Researcher: The target is a phage protein with a helical site where leucines, valines and isoleucines lie among charged and polar side chains. A binder has to cover the greasy surface while accommodating those polar neighbours.

The target sequence is: MNKRIKKKWSRIERLENKVAQLTAENILLTDALRNHADNIRDLDDIVKRNAQATNSRFDKLEKQVANGNTKKPFWKR

The starting minibinder, which meets it with two helices, is: SKEILEKQIVELLEKQKKIFKSMVEEIDKRGKKLLKAIKSGKGAGIAFAIYFNWFKNTNKTMFILDDIFDKKLEKLLKKLS

Predicted structure:
Amino acid sequence: MNKRIKKKWSRIERLENKVAQLTAENILLTDALRNHADNIRDLDDIVKRNAQATNSRFDKLEKQVANGNTKKPFWKR
Amino acid sequence: SKEILEKQIVELLEKQKKIFKSMVEEIDKRGKKLLKAIKSGKGAGIAFAIYFNWFKNTNKTMFILDDIFDKKLEKLLKKLS
């Protein structure tokens, strides 16, 4: 095999190695994007639980006011 | 022609890497800011709505770009085979 043919195969081998590396890196980036989607779903669940807990506290206070007197909570106006 | 096609594949994958890396970094950056707003309790509701609208549009763009890059890569691989 002459020197020019060896040099061409060496360039092709380097390109194929780079394709494999970039392919693996792009898979990792895609997986990171999917993991962020999961993290956003977890954040949404946290926000919903906090809103439900706040509403539950208002409902409890509203029942306490109704049991103790006839005044309505300010958010029922 | 094989070397030329492989160079085109490398260029395509480098473009994809640059774009998706920038998207991951921006998502992570905005996510950390939102977490700080949620923990503080100040303006968390508005910050949450803005972030979710931005993320939904960004995620849709990512799926569109992923499909575009996959189709372009498939075309080059067929020429190589």

Modeller: The structures and outcomes here all come from computational prediction, with no experimental confirmation.

Researcher: What happens on changing the binder's phenylalanine 52 to methionine?

Modeller: Predicted affinity is higher than for the starting design. On the binder's second helix, both side chains rest against target Ile40 and Asp44, so the contacts alone don't explain the gain. Flexible methionine may fit there more easily than a rigid ring. Met52 is carried forward.

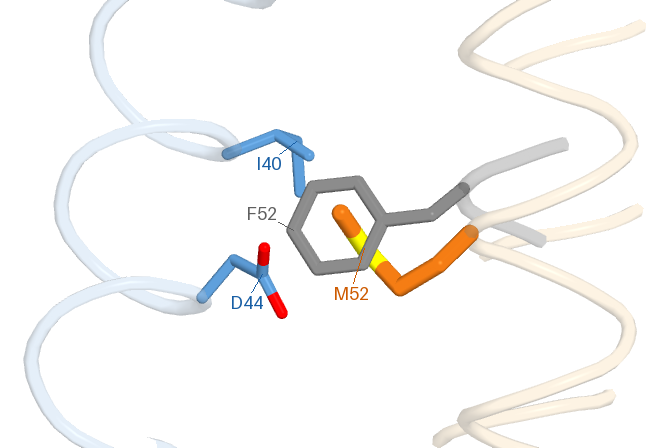
Binder phenylalanine 52 to methionine, with the old side chain gray, the new one orange, and target Ile40 and Asp44 blue. In every panel, a dashed line is a polar contact in that particular model; the text counts only contacts that most of the models share.

Researcher: And leucine 13 to asparagine, on the binder's first helix?

Modeller: Computed binding goes down sharply from the best design so far. Leu13 lies against target Val19 and Leu22 and shares a backbone hydrogen bond with target Asn26. The variant has no reliable placement, so its contacts are unknown. This particular design may depend on the greasy contact, and Leu13 stays.

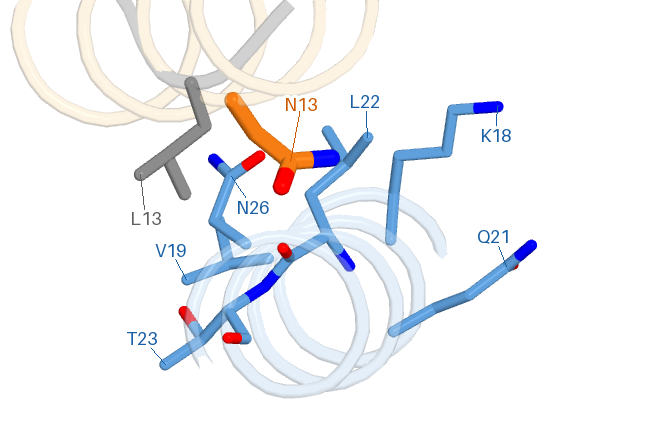
Binder leucine 13 to asparagine, superimposed on the earlier design's pose, near target Val19, Leu22 and Asn26.

Researcher: What about the binder's glutamine 16 to leucine?

Modeller: That is expected to reduce affinity greatly. Gln16, on the first helix, touches target Asn26 and hydrogen bonds to it. Leucine's side chain cannot make that bond, a plausible cause, though the variant's position on the target is too uncertain to tell. Gln16 is kept.

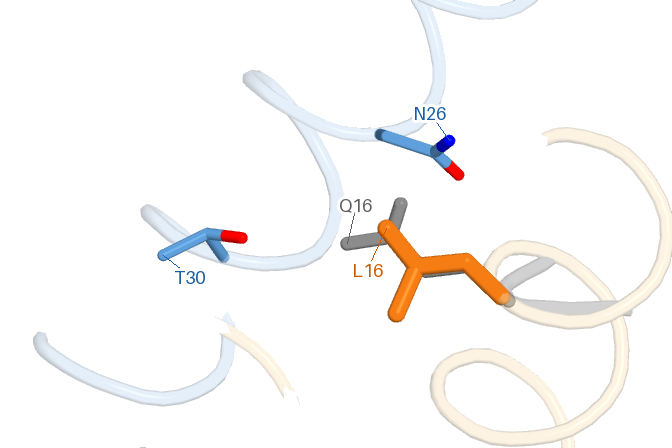
Binder glutamine 16 to leucine, with target Asn26 and Thr30.

Researcher: How does the binder's leucine 13 to alanine fare?

Modeller: Predicted affinity is much lower. Alanine offers just a methyl group where leucine reaches target Val19 and Leu22, and no dependable bound arrangement emerges. The interface as it stands may have too little margin to absorb the loss, so the replacement is dropped.

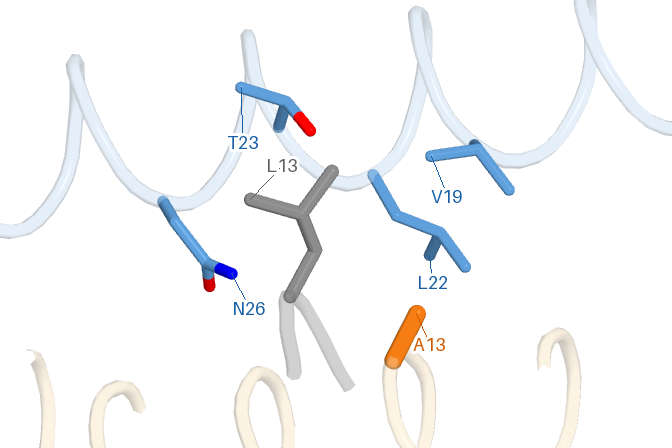
Binder leucine 13 to alanine, with target Val19, Leu22, Thr23 and Asn26.

Researcher: And the binder's lysine 17 to alanine?

Modeller: The modelled interaction gets far weaker. From the first helix, Lys17 lies along target Glu25 and forms a salt bridge with it, besides a backbone hydrogen bond with target Asn26. The variant cannot be placed confidently, but losing both charge and reach probably matters. Lys17 remains.

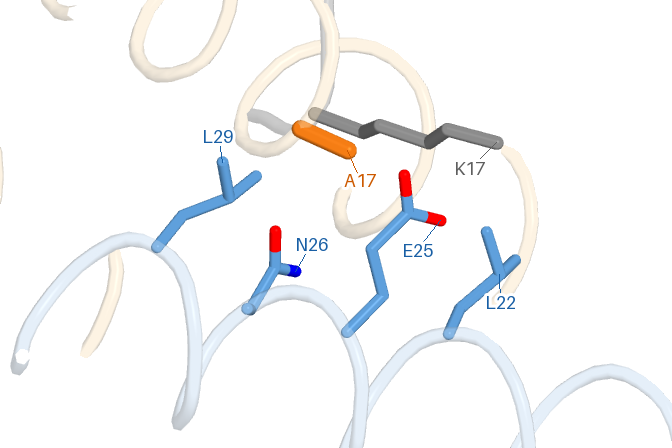
Binder lysine 17 to alanine, with target Leu22, Glu25, Asn26 and Leu29.

Researcher: What does the binder's glutamate 6 to leucine do?

Modeller: It is expected to enhance affinity greatly. Glu6, early in the first helix, sits against target Leu15 and Glu16, putting two negative charges close together. Leucine touches the same residues without a charge, so relief of repulsion is the likely explanation. The best design so far now carries Leu6 and Met52.

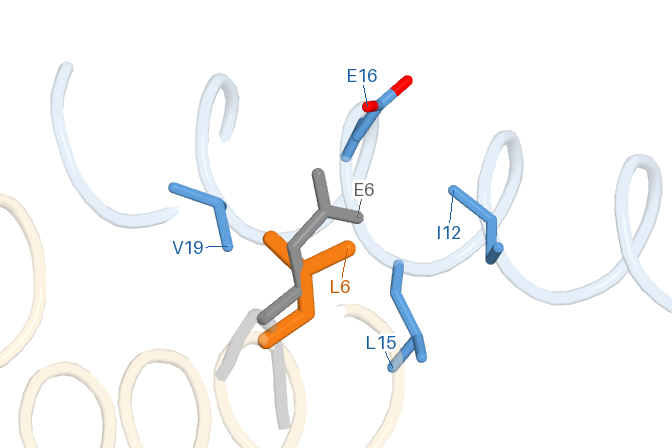
Binder glutamate 6 to leucine, with target Ile12, Leu15, Glu16 and Val19.

Researcher: What about methionine 23 to aspartate in that binder?

Modeller: The replacement is predicted to be neutral. Met23, on the first helix, leans on target Leu33, whereas aspartate only grazes it. That contact appears to contribute little, and the design keeps Met23.

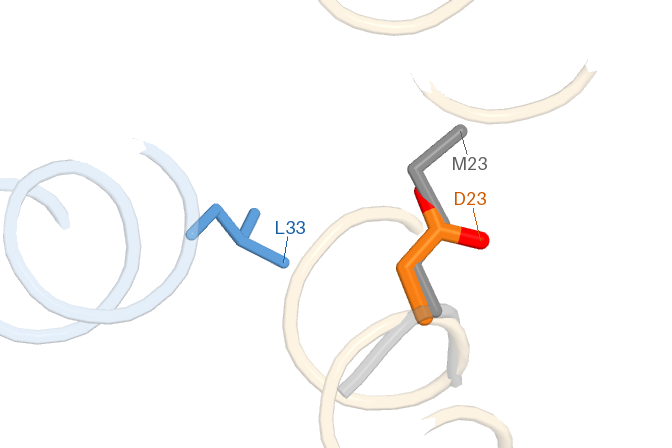
Binder methionine 23 to aspartate, beside target Leu33.

Researcher: And the binder's valine 10 to isoleucine?

Modeller: Computed binding is about the same. Val10, on the first helix, contacts target Lys18, and the larger isoleucine also reaches target Leu15, Val19 and Leu22. Elsewhere, binder Glu3 gains contact with target Leu15, while binder Lys17 loses its packing against target Glu25. More contacts need not mean higher predicted affinity. Val10 stays.

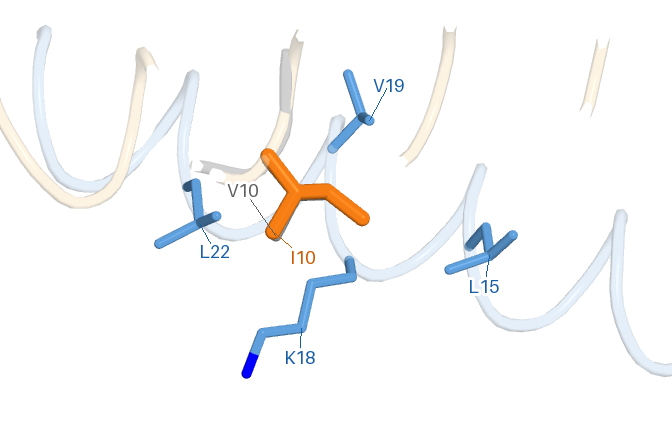
Binder valine 10 to isoleucine, with target Leu15, Lys18, Val19 and Leu22.

Researcher: On the binder's second helix, what about phenylalanine 55 to alanine?

Modeller: Computed binding goes up. The ring touches target His36, Ala37 and Ile40, while alanine retains only Ile40. However, binder Val24 now meets target Leu29, binder Met52 meets target Leu43, and binder Lys56 meets target Asp44. Removing bulk may let the surrounding surfaces settle together. Ala55 joins Leu6 and Met52 in the best design so far.

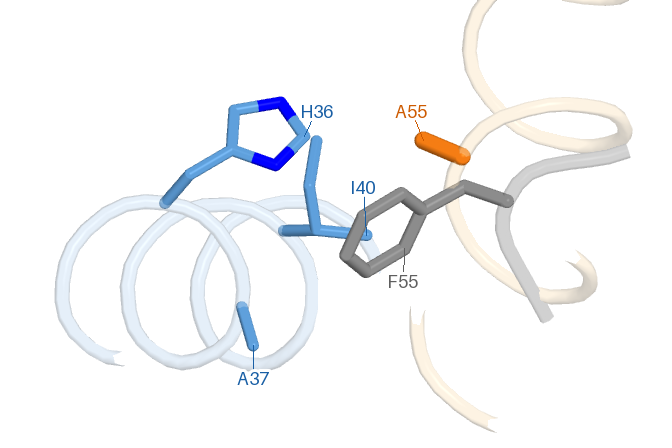
Binder phenylalanine 55 to alanine, with target His36, Ala37 and Ile40.

Researcher: What does leucine 13 to alanine do in this version of the binder?

Modeller: Here predicted affinity is essentially unchanged. Alanine loses target Val19 but keeps target Leu22 and the backbone hydrogen bond with target Asn26. Given its large cost in the earlier design, I infer that Leu6, Ala55 or both provide enough margin to tolerate it. Leu13 is retained.

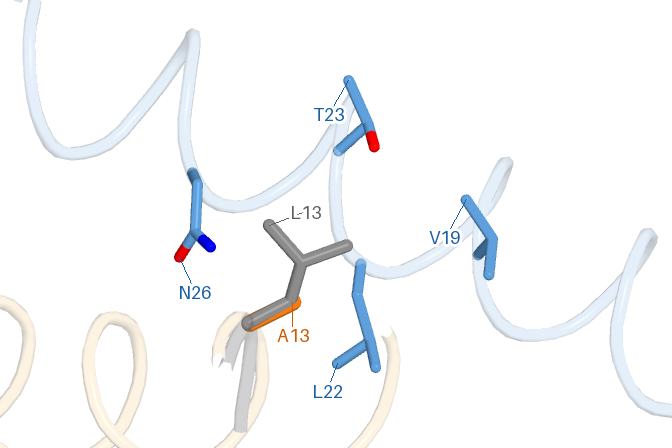
Binder leucine 13 to alanine, beside target Val19, Leu22, Thr23 and Asn26.

Researcher: And the binder's lysine 21 to arginine?

Modeller: The modelled interaction holds steady. Both long, positive side chains reach from the first helix to target Leu29 and seem to serve equally well. Lys21 stays.

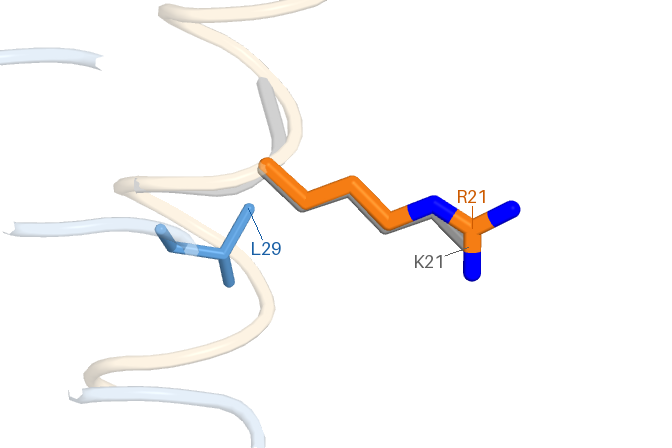
Binder lysine 21 to arginine, beside target Leu29.

Researcher: How about the binder's glutamate 3 to aspartate?

Modeller: Little change in affinity is expected. Near the start of the first helix, either acid forms a salt bridge with target Arg11, so the shorter reach apparently suffices. Glu3 is kept.

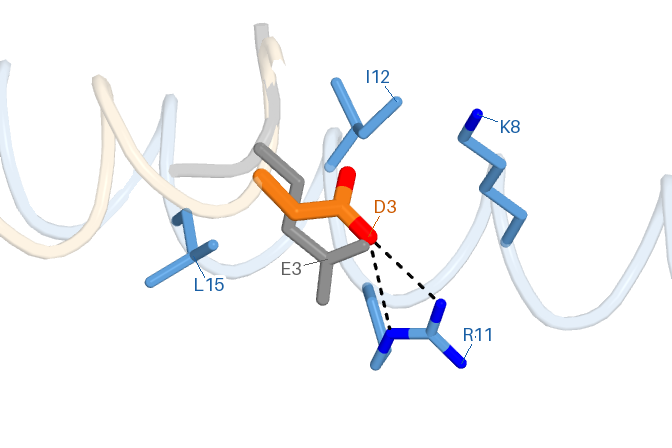
Binder glutamate 3 to aspartate, with target Lys8, Arg11, Ile12 and Leu15.

Researcher: What follows from the binder's leucine 6 to isoleucine?

Modeller: Predicted affinity stays level. Isoleucine keeps target Leu15 but no longer touches target Glu16, and binder Lys2 loses contact with target Ile12. Those contacts seem dispensable here. Leu6 remains.

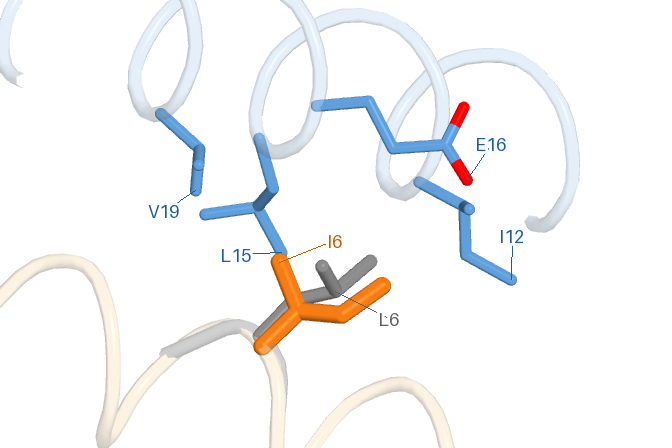
Binder leucine 6 to isoleucine, with target Ile12, Leu15, Glu16 and Val19.

Researcher: And the binder's leucine 6 to asparagine?

Modeller: This too is predicted to be neutral. Asparagine likewise keeps target Leu15 and loses target Glu16. That a polar, uncharged residue does about as well suggests that the earlier gain comes mainly from removing the negative charge. The design keeps Leu6.

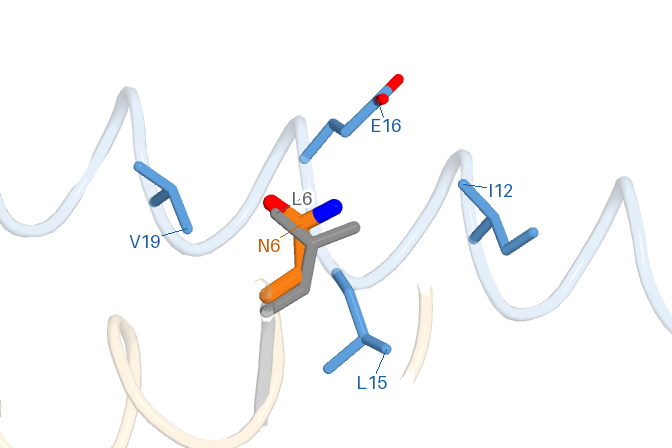
Binder leucine 6 to asparagine, with target Ile12, Leu15, Glu16 and Val19.

Researcher: What about the binder's isoleucine 27 to serine?

Modeller: Computed binding hardly moves. Ile27, late in the first helix, rests against target His36, whereas serine hydrogen bonds to it. Histidine accommodates both kinds of partner, and one interaction may offset the other. Ile27 stays.

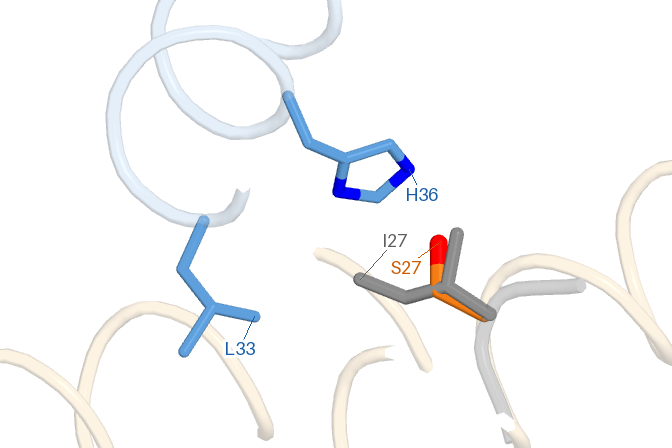
Binder isoleucine 27 to serine, with target Leu33 and His36.

Researcher: And the binder's aspartate 66 to glutamate?

Modeller: The modelled interaction is about as strong as before. Both acids pair with target Arg34 from the second helix, so extra length seems to add nothing to the salt bridge. Asp66 is retained.

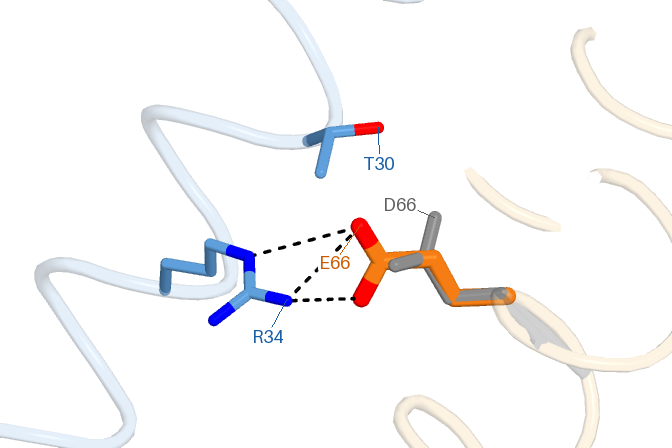
Binder aspartate 66 to glutamate, with target Thr30 and Arg34.

Researcher: How does the binder's leucine 13 to tyrosine fare?

Modeller: Predicted affinity is similar. Tyrosine trades target Val19 for Thr23, keeping target Leu22 and the backbone hydrogen bond with target Asn26, while binder Val10 gains contact with target Leu22. In this design the position appears to accept both small and large side chains. Leu13 stays.

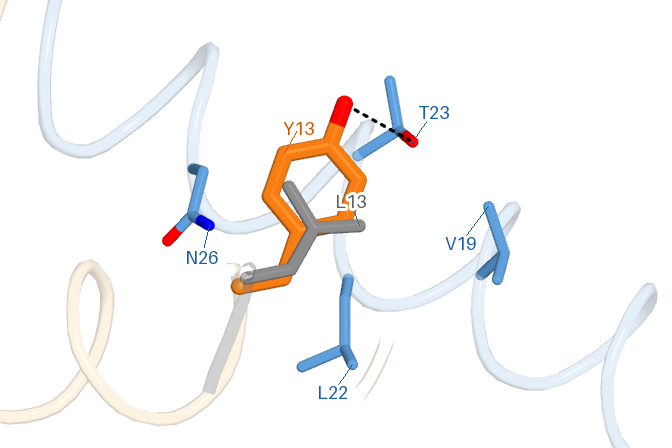
Binder leucine 13 to tyrosine, with target Val19, Leu22, Thr23 and Asn26.

Researcher: Which design comes out best overall?

Modeller: The one combining glutamate 6 to leucine, phenylalanine 52 to methionine and phenylalanine 55 to alanine. Its predicted affinity is far higher than the starting design's, and its interface is modelled with confidence.

Its sequence is: SKEILLKQIVELLEKQKKIFKSMVEEIDKRGKKLLKAIKSGKGAGIAFAIYMNWAKNTNKTMFILDDIFDKKLEKLLKKLS

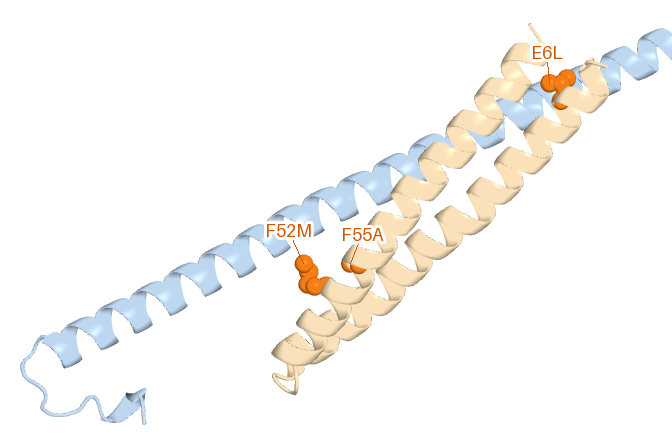
The whole final complex, with the target pale blue, the binder pale orange and side chains differing from the start as orange spheres.

Researcher: So what does this target want from a binder?

Modeller: The predictions favor hydrophobic coverage with matched polar partners: a hydrogen-bonding side chain like binder Gln16 for target Asn26, and a long positive one like binder Lys17 for target Glu25. Leucine at binder position 13 is the safe choice over target Val19 and Leu22, since tolerance of alanine depends on the rest of the design. Binder Phe20, Val24 and Met62 cover target Leu33, though no variant tests them.

They also favor an uncharged residue at binder position 6, flexible methionine at 52 and small alanine at 55, while either acid serves at 3 and 66 opposite the target's arginines. What they suggest avoiding is a negative charge beside target Glu16, phenylalanine at binder positions 52 and 55 against target Ile40, and removal of the polar partners of target Glu25 and Asn26.